# Nanobody variants against a TBC domain containing protein

The target is a TBC domain containing protein from Apicomplexa.

Target sequence: MFCLQDHFTFGQPGIQRSVMKLTDIVKRVDEPLYVHLSTQGVDFLQMSFRWMNCLLMREFPLRCIIRLWDTYIAEHAEGFSSFHVYVCAVFLVFWSQQLKQMNFQQLMIFIQNFPTADWTEQEMETLLAEA

Starting nanobody, numbered sequentially along the chain: QVQLVESGGGLVQAGGSLRLSCAASGSLSSIDTMGWYRQAPGKQRELVAVISRRGSTFYADSVEGRSTISSDNAKNTVYLQLSSLKPEDTAVYYCNAVRYDSGSILRQDSYWGQGTQVTVSS

Modelled complex:
């Protein structure tokens, strides 16, 4: 259900465009992180595909997802896909200090297993306020 | 400003165990994550484990199943329990804390301890 909404609403080029926007935002907001990820060989498409395809549903506990969706529904008049890219950027940058200490292997494992299991709506609201 | 002091390192036989401690002091209210990193001679520093304020953890593959990171909030102390130690675990172990600015989580400060030596003999 959740992942299919992107496929239903838009096609293939939408994800690539979103990943390009994500890359630009991260470079602008946290250039040292962008440089480190690039130096380690992390491909932004490979890193963020699941975040774009599944609207971050696989990255957070359900309570955080419900809170995220409440905001996405409120933003629907302008299209939530643009806002979603900013949420992904802030989420990645949240871990900037840790990520900058990791080599490629550790980066890929950490990015697929962000330690968010105990997050609540409070942590999600902090991300959303920054986005 | 946050000060981190590591302890508990030393020489241990292969197969043995150690518990590393990291005592934090200073302005701790905005610390969201702490972690342990290590650096062996001639190698880059690498992640060992991370623990969030709420207790969520992450472990590097190299120590998965052999380590436990935990915290004692009353003492402002984070622990790393290492077991089944191997000579490859020989390194200086560093404690890290990340503090987020109250006005913007994009602004972050990282604090490091002095390190504690762990040496595993075969």
């Amino acid at each position: 259900m959740f992942c299919l909404q992107d496929h239903f609403t838009f096609g293939q080029p939408g994800i690539q465009r979103s990943v390009m926007k994500l890359t630009d935002i991260v470079k602008r907001v946290d250039e040292p992180l962008y440089v480190h990820l690039s130096t380690q060989g992390v491909d932004f498409l490979q890193m963020s595909f699941r975040w774009m395809n599944c609207l971050l549903m696989r990255e957070f506990p359900l309570r955080c997802i419900i809170r995220l969706w409440d905001t996405y529904i409120a933003e629907h008049a302008e299209g939530f896909s643009s806002f979603h890219v900013y949420v992904c950027a802030v989420f990645l940058v949240f871990w900037s200090q840790q990520l900058k200490q990791m080599n490629f292997q550790q980066l890929m494992i950490f990015i697929q297993n962000f330690p968010t299991a105990d997050w609540t709506e409070q942590e999600m609201e902090t991300l959303l306020a920054e986005a | 400003q946050v000060q981190l002091v590591e302890s508990g390192g030393g020489l241990v036989q292969a197969g043995g165990s150690l518990r590393l401690s990291c005592a934090a002091s200073g302005s701790l209210s905005s610390i969201d994550t702490m972690g342990w990193y290590r650096q062996a001679p001639g190698k880059q520093r690498e992640l060992v484990a991370v623990i969030s304020r709420r207790g969520s953890t992450f472990y590097a593959d190299s120590v998965e199943g052999r380590s436990t990171i935990s915290s004692d909030n009353a003492k402002n102390t984070v622990y790393l329990q290492l077991s089944s130690l191997k000579p490859e675990d020989t390194a200086v172990y560093y404690c890290n804390a990340v503090r987020y600015d109250s006005g913007s989580i994009l602004r972050q400060d990282s604090y490091w301890g002095q390190g504690t030596q762990v040496t595993v003999s075969s």

All structures and binding changes here are computed predictions, with none measured in the lab.

1. One would expect the binder's Y100R variant to bind the target about as tightly as the starting design, which is the first baseline. Y100, in CDR3, rests against target F94 and hydrogen bonds to its backbone, and arginine does both as well. Elsewhere, binder L106 and S110 add contacts, while binder R54 loses its hold on target T120 and Q122. The long arginine side chain seems an adequate substitute for the ring, with no net advantage. The baseline is unchanged.

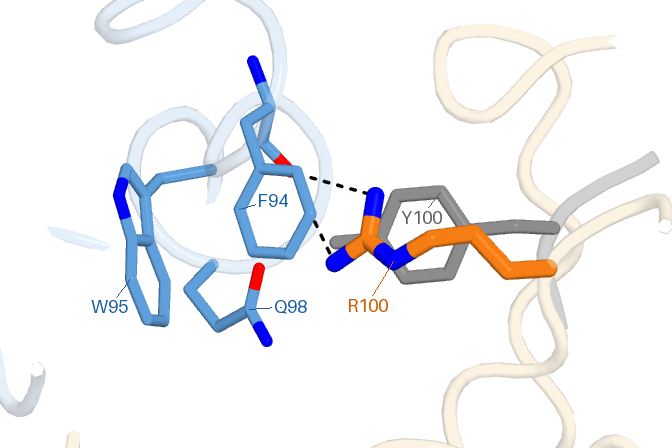
Y100R beside target F94, W95 and Q98, with the old side chain in gray, the new one in orange and target residues in blue. Dashes in these pictures mark polar contacts in a single prediction; a bond that most other predictions lack is treated as absent in the text.

2. Y100M in the binder is expected to leave affinity for the target essentially intact. Methionine still lies against target F94 but gives up the hydrogen bond to its backbone. This suggests that the bond contributes little at this position. The baseline keeps Y100.

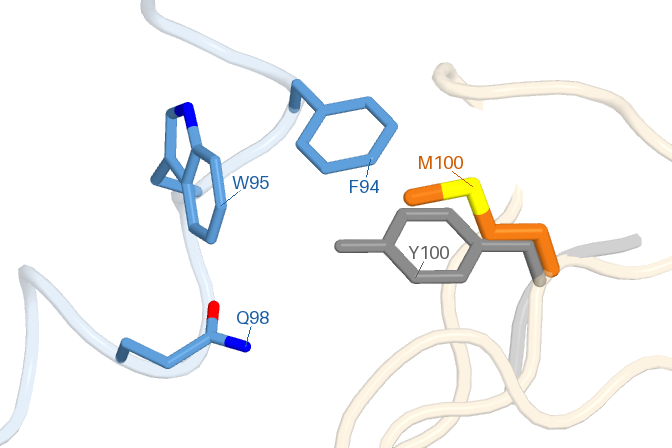
Y100M with target F94, W95 and Q98.

3. The complex between the target and the S110L variant is predicted to be tighter than the baseline complex. Serine and leucine at this CDR3 position both touch target Q97, but leucine offers more nonpolar surface to the glutamine's carbon chain, which may account for the gain. Other contacts shift too: binder Y37, in the framework, gains hydrogen bonds to the side chain and backbone of target Q98, and binder V50 meets target F110. Binder I105 loses contact with target T126 and L127, along with its backbone hydrogen bond to target E130. S110L joins the baseline.

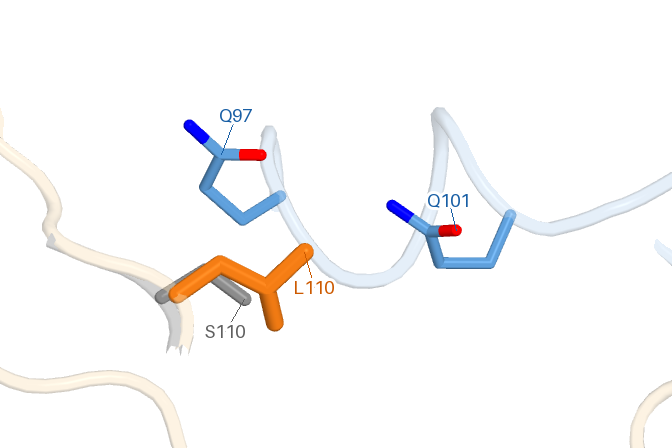
S110L with target Q97 and Q101.

4. The G35E variant is modelled to engage the target far less strongly than the baseline does. G35, in CDR1, only grazes target Q98, and with glutamate there the binder cannot be placed reliably on the target. Glycine has no side chain, so one possibility is that the site lacks room for a larger, charged residue. G35 stays.

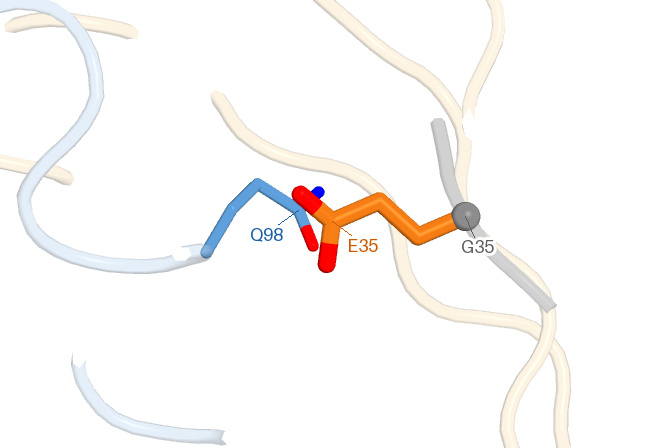
G35E laid onto the baseline's pose, with target Q98.

5. S56L in the binder: a probable large impairment of predicted binding. S56, in CDR2, sits against P115 and T116 in a target loop and hydrogen bonds to the backbone of target A117 and D118. The leucine variant yields no dependable complex to inspect. A leucine side chain cannot make those bonds, so the loss of a small polar group suited to the loop's backbone is a plausible cause. The replacement is dropped.

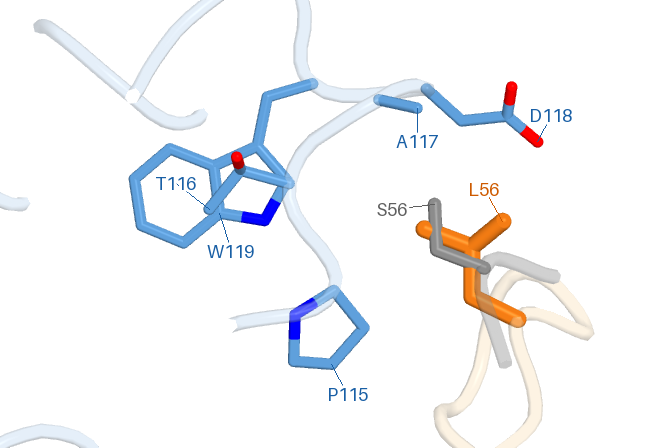
S56L with target residues P115 to W119.

6. One would expect the S56M variant to bind the target more weakly than the baseline. Methionine lies along target P115, A117 and D118 but makes neither of the serine's hydrogen bonds. Nearby, binder F58 loses target N113 and P115, and binder V50 loses target F110, although binder L110 picks up target Q101. The flexible side chain may be easier to accommodate than leucine, yet nonpolar contact apparently does not make up for the lost bonds. S56 stays.

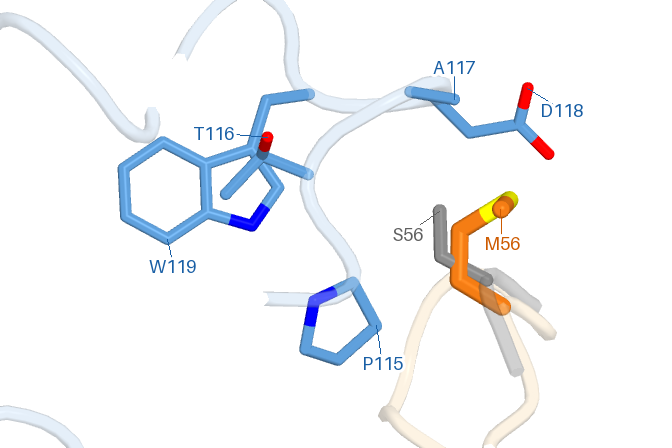
S56M with target residues P115 to W119.

7. T33R in the binder is expected to lower affinity for the target. T33, in CDR1, touches target W95 and hydrogen bonds to target Q98. Arginine keeps both interactions, adds packing against Q98 and bonds to the backbone of target F94, while binder S56 gains contacts with target D118. However, binder Y37 loses its hydrogen bonds to target Q98, and binder V50 comes away from target F110. The larger side chain may cost its neighbors more than it gains locally. The baseline keeps T33.

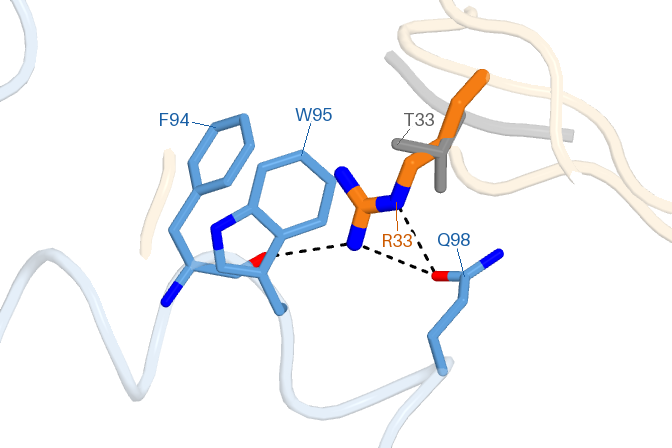
T33R with target F94, W95 and Q98.

8. The complex between the target and the variant carrying G35L and S56T is predicted to be much weaker than the baseline complex. In the baseline, G35 skims target Q98 and S56 bonds to the backbone of target A117 and D118, whereas the variant has no trustworthy binding arrangement. Leucine adds bulk at 35, and threonine keeps a hydroxyl at 56 but adds a methyl branch. Either could crowd its site, and their effects cannot be separated. Neither is kept.

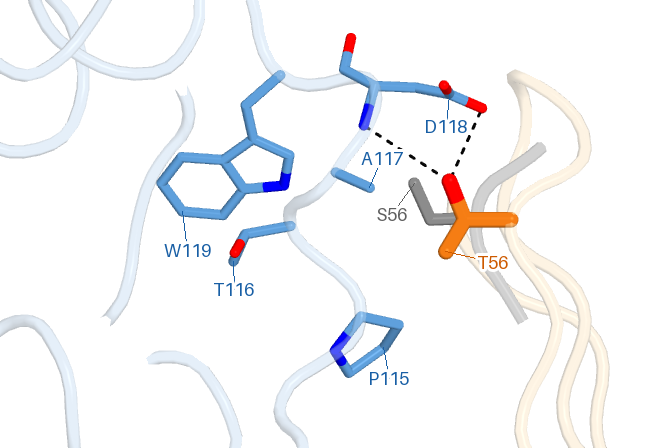
S56T with target residues P115 to W119.

9. The variant with S56F and N96H is computed to engage the target far less strongly than the baseline does. Phenylalanine removes the hydroxyl that bonds to the target loop, and histidine replaces a CDR3 asparagine that hydrogen bonds to target Q98. The new contacts are too uncertain to read. The result agrees with the earlier losses at 56, though N96H may contribute as well. The baseline stands.

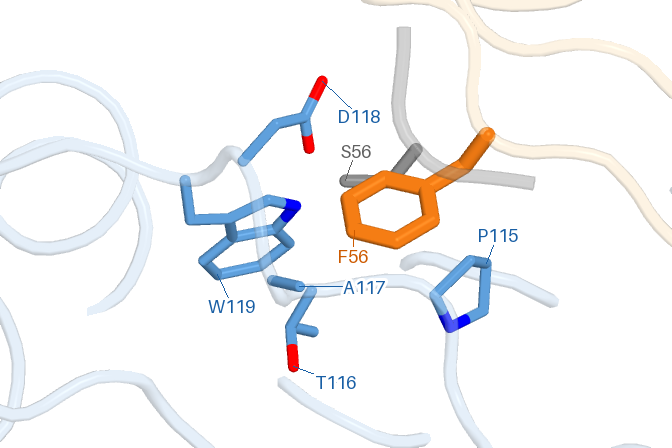
S56F with target residues P115 to W119.

10. V98E with S104H, both in the binder's CDR3: a probable large loss of predicted affinity. Binder V98 rests against target Q97 and Q98, while S104 makes only marginal contact with target E130. The variant does not settle into a credible complex. Putting a charge where valine fits against the target helix could be costly, but neither replacement is tested alone. Both are dropped.

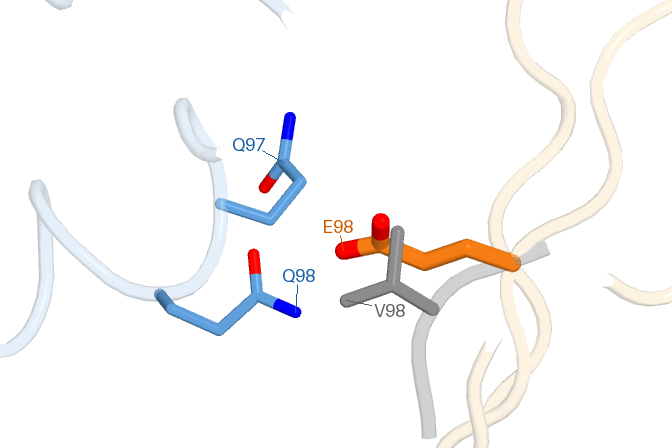
V98E with target Q97 and Q98.

11. One would expect the variant with M34V and S52T to bind the target more tightly than the baseline. At position 34, in CDR1, methionine and valine alike scarcely reach target Q98. At 52, in CDR2, serine only brushes target P115, whereas threonine fits against both P115 and target W95. The backbone of binder S56 also gains a hydrogen bond to target D118. Threonine's extra methyl may fill a small gap, but an indirect effect of M34V cannot be excluded, so the gain belongs to the pair. Both join S110L in the baseline.

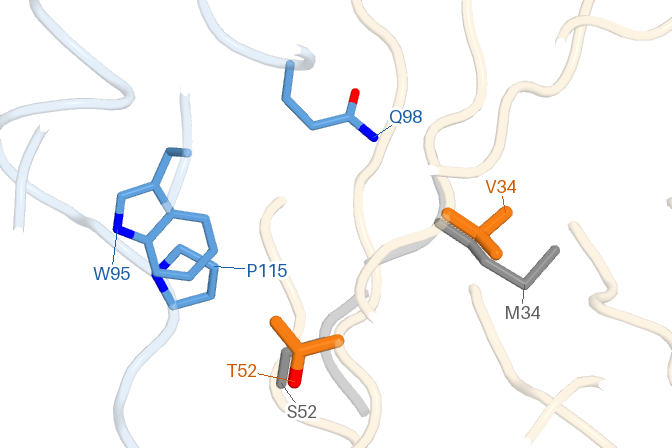
S52T and M34V with target W95, Q98 and P115.

12. N96R together with L110I in the binder is expected to lower affinity for the target sharply. In the baseline, N96 hydrogen bonds to target Q98 and L110 leans on target Q97, and no reliable placement emerges once they are replaced. Arginine may be too long for the asparagine's site, or isoleucine, which branches closer to the backbone, may fit less well than leucine. Neither is carried forward.

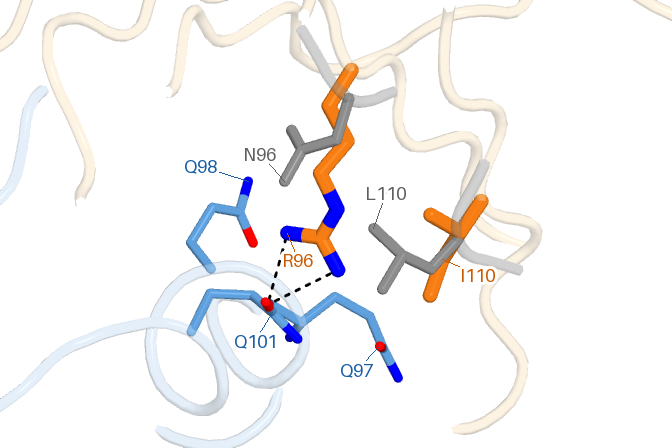
N96R and L110I with target Q97, Q98 and Q101.

13. The complex between the target and the Y100F variant is predicted to be tighter than the baseline complex. Removing the hydroxyl ends the hydrogen bond to the backbone of target F94, but the ring stays against that residue, and binder I105 regains target T126 and L127. As with methionine, the bond appears dispensable. A nonpolar ring may suit F94 particularly well, although methionine and arginine are compared with an earlier baseline. Y100F joins the baseline.

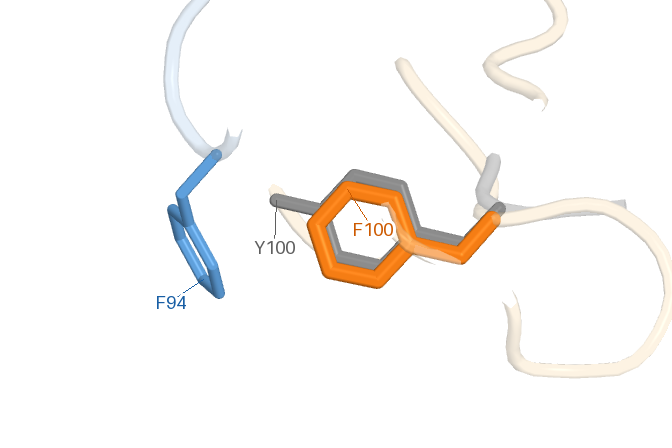
Y100F with target F94.

14. The variant with I105L and L110V is modelled to engage the target far less strongly than the baseline does. I105, in CDR3, nestles among target helix residues V90, V93, F94, T126, L127 and E130, and leucine keeps all but V93. Valine at 110 still touches target Q97. Farther away, binder T33 loses target W95, and binder Y37 loses its hydrogen bonds to target Q98. Both replacements remain hydrophobic, so shape may matter at one or both sites, but the modest local changes do not fully explain so large a drop. Neither is kept.

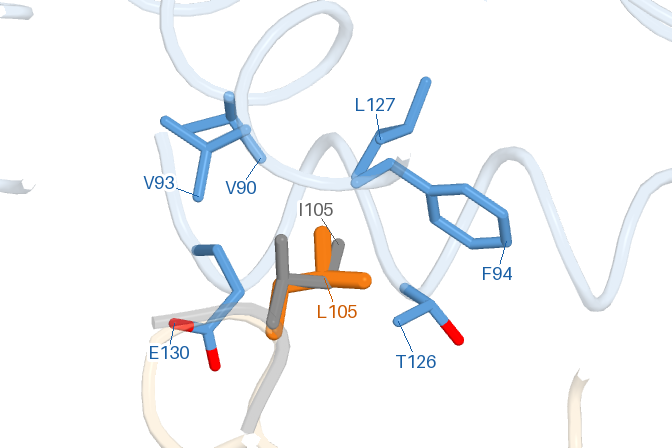
I105L with target V90, V93, F94, T126, L127 and E130.

15. G35F with L110R in the binder: a probable severe impairment of predicted binding. A large ring replaces the glycine near target Q98, and a charged side chain replaces the leucine against target Q97. The resulting complex is too uncertain to interpret. Every variant with a side chain at 35 fares very poorly, which is consistent with crowding, though L110R may share the blame here. The baseline is unchanged.

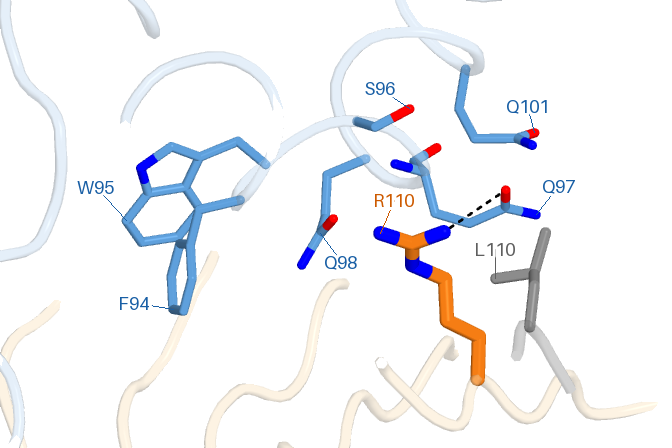
L110R with target residues F94 to Q98 and Q101.

The best design overall carries M34V, S52T, Y100F and S110L. It is predicted to bind far better than the starting nanobody, and its interface is modelled with confidence.

Final sequence: QVQLVESGGGLVQAGGSLRLSCAASGSLSSIDTVGWYRQAPGKQRELVAVITRRGSTFYADSVEGRSTISSDNAKNTVYLQLSSLKPEDTAVYYCNAVRFDSGSILRQDLYWGQGTQVTVSS

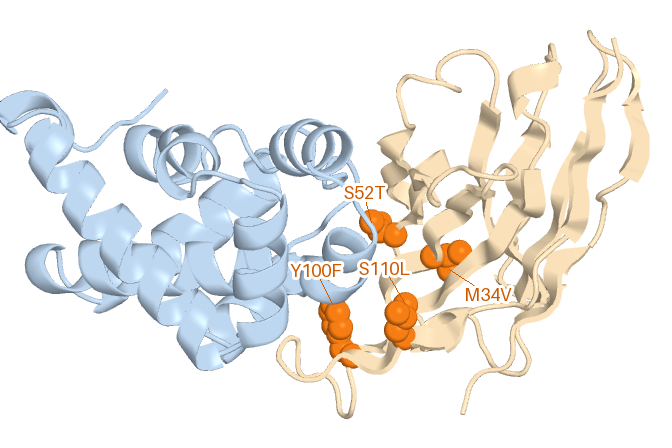
The whole final complex, with the target in pale blue, the binder in pale orange and the side chains that differ from the start as orange spheres.

The predictions favor a binder that covers the target's helical surface with well fitted nonpolar side chains: F100 against target F94, I105 among target V90, V93, F94 and L127, and V98 and L110 against target Q97. Polar groups complete this face. Binder T33, Y37 and N96 hydrogen bond to target Q98, and binder Q108 bonds to the backbone of target V93, F94 and Q97. The framework also takes part, with binder Y37, R45 and W112 meeting target Q101.

Around the target loop, the predictions favor a small hydroxyl side chain at binder position 56 that can bond to the backbone of target A117 and D118. Beside it, binder F58 lays a ring against target I109, F110, N113 and P115, and binder R54 forms a salt bridge with target E123, though neither is varied. Binder T52, favored in combination with V34, spans target W95 and P115.

The predictions argue against adding a side chain at binder position 35, a large nonpolar residue at 56 or arginine at 33. Replacements at binder N96, V98, S104, I105 and L110 also call for caution, even conservative ones at the last two, although that evidence comes only from paired changes.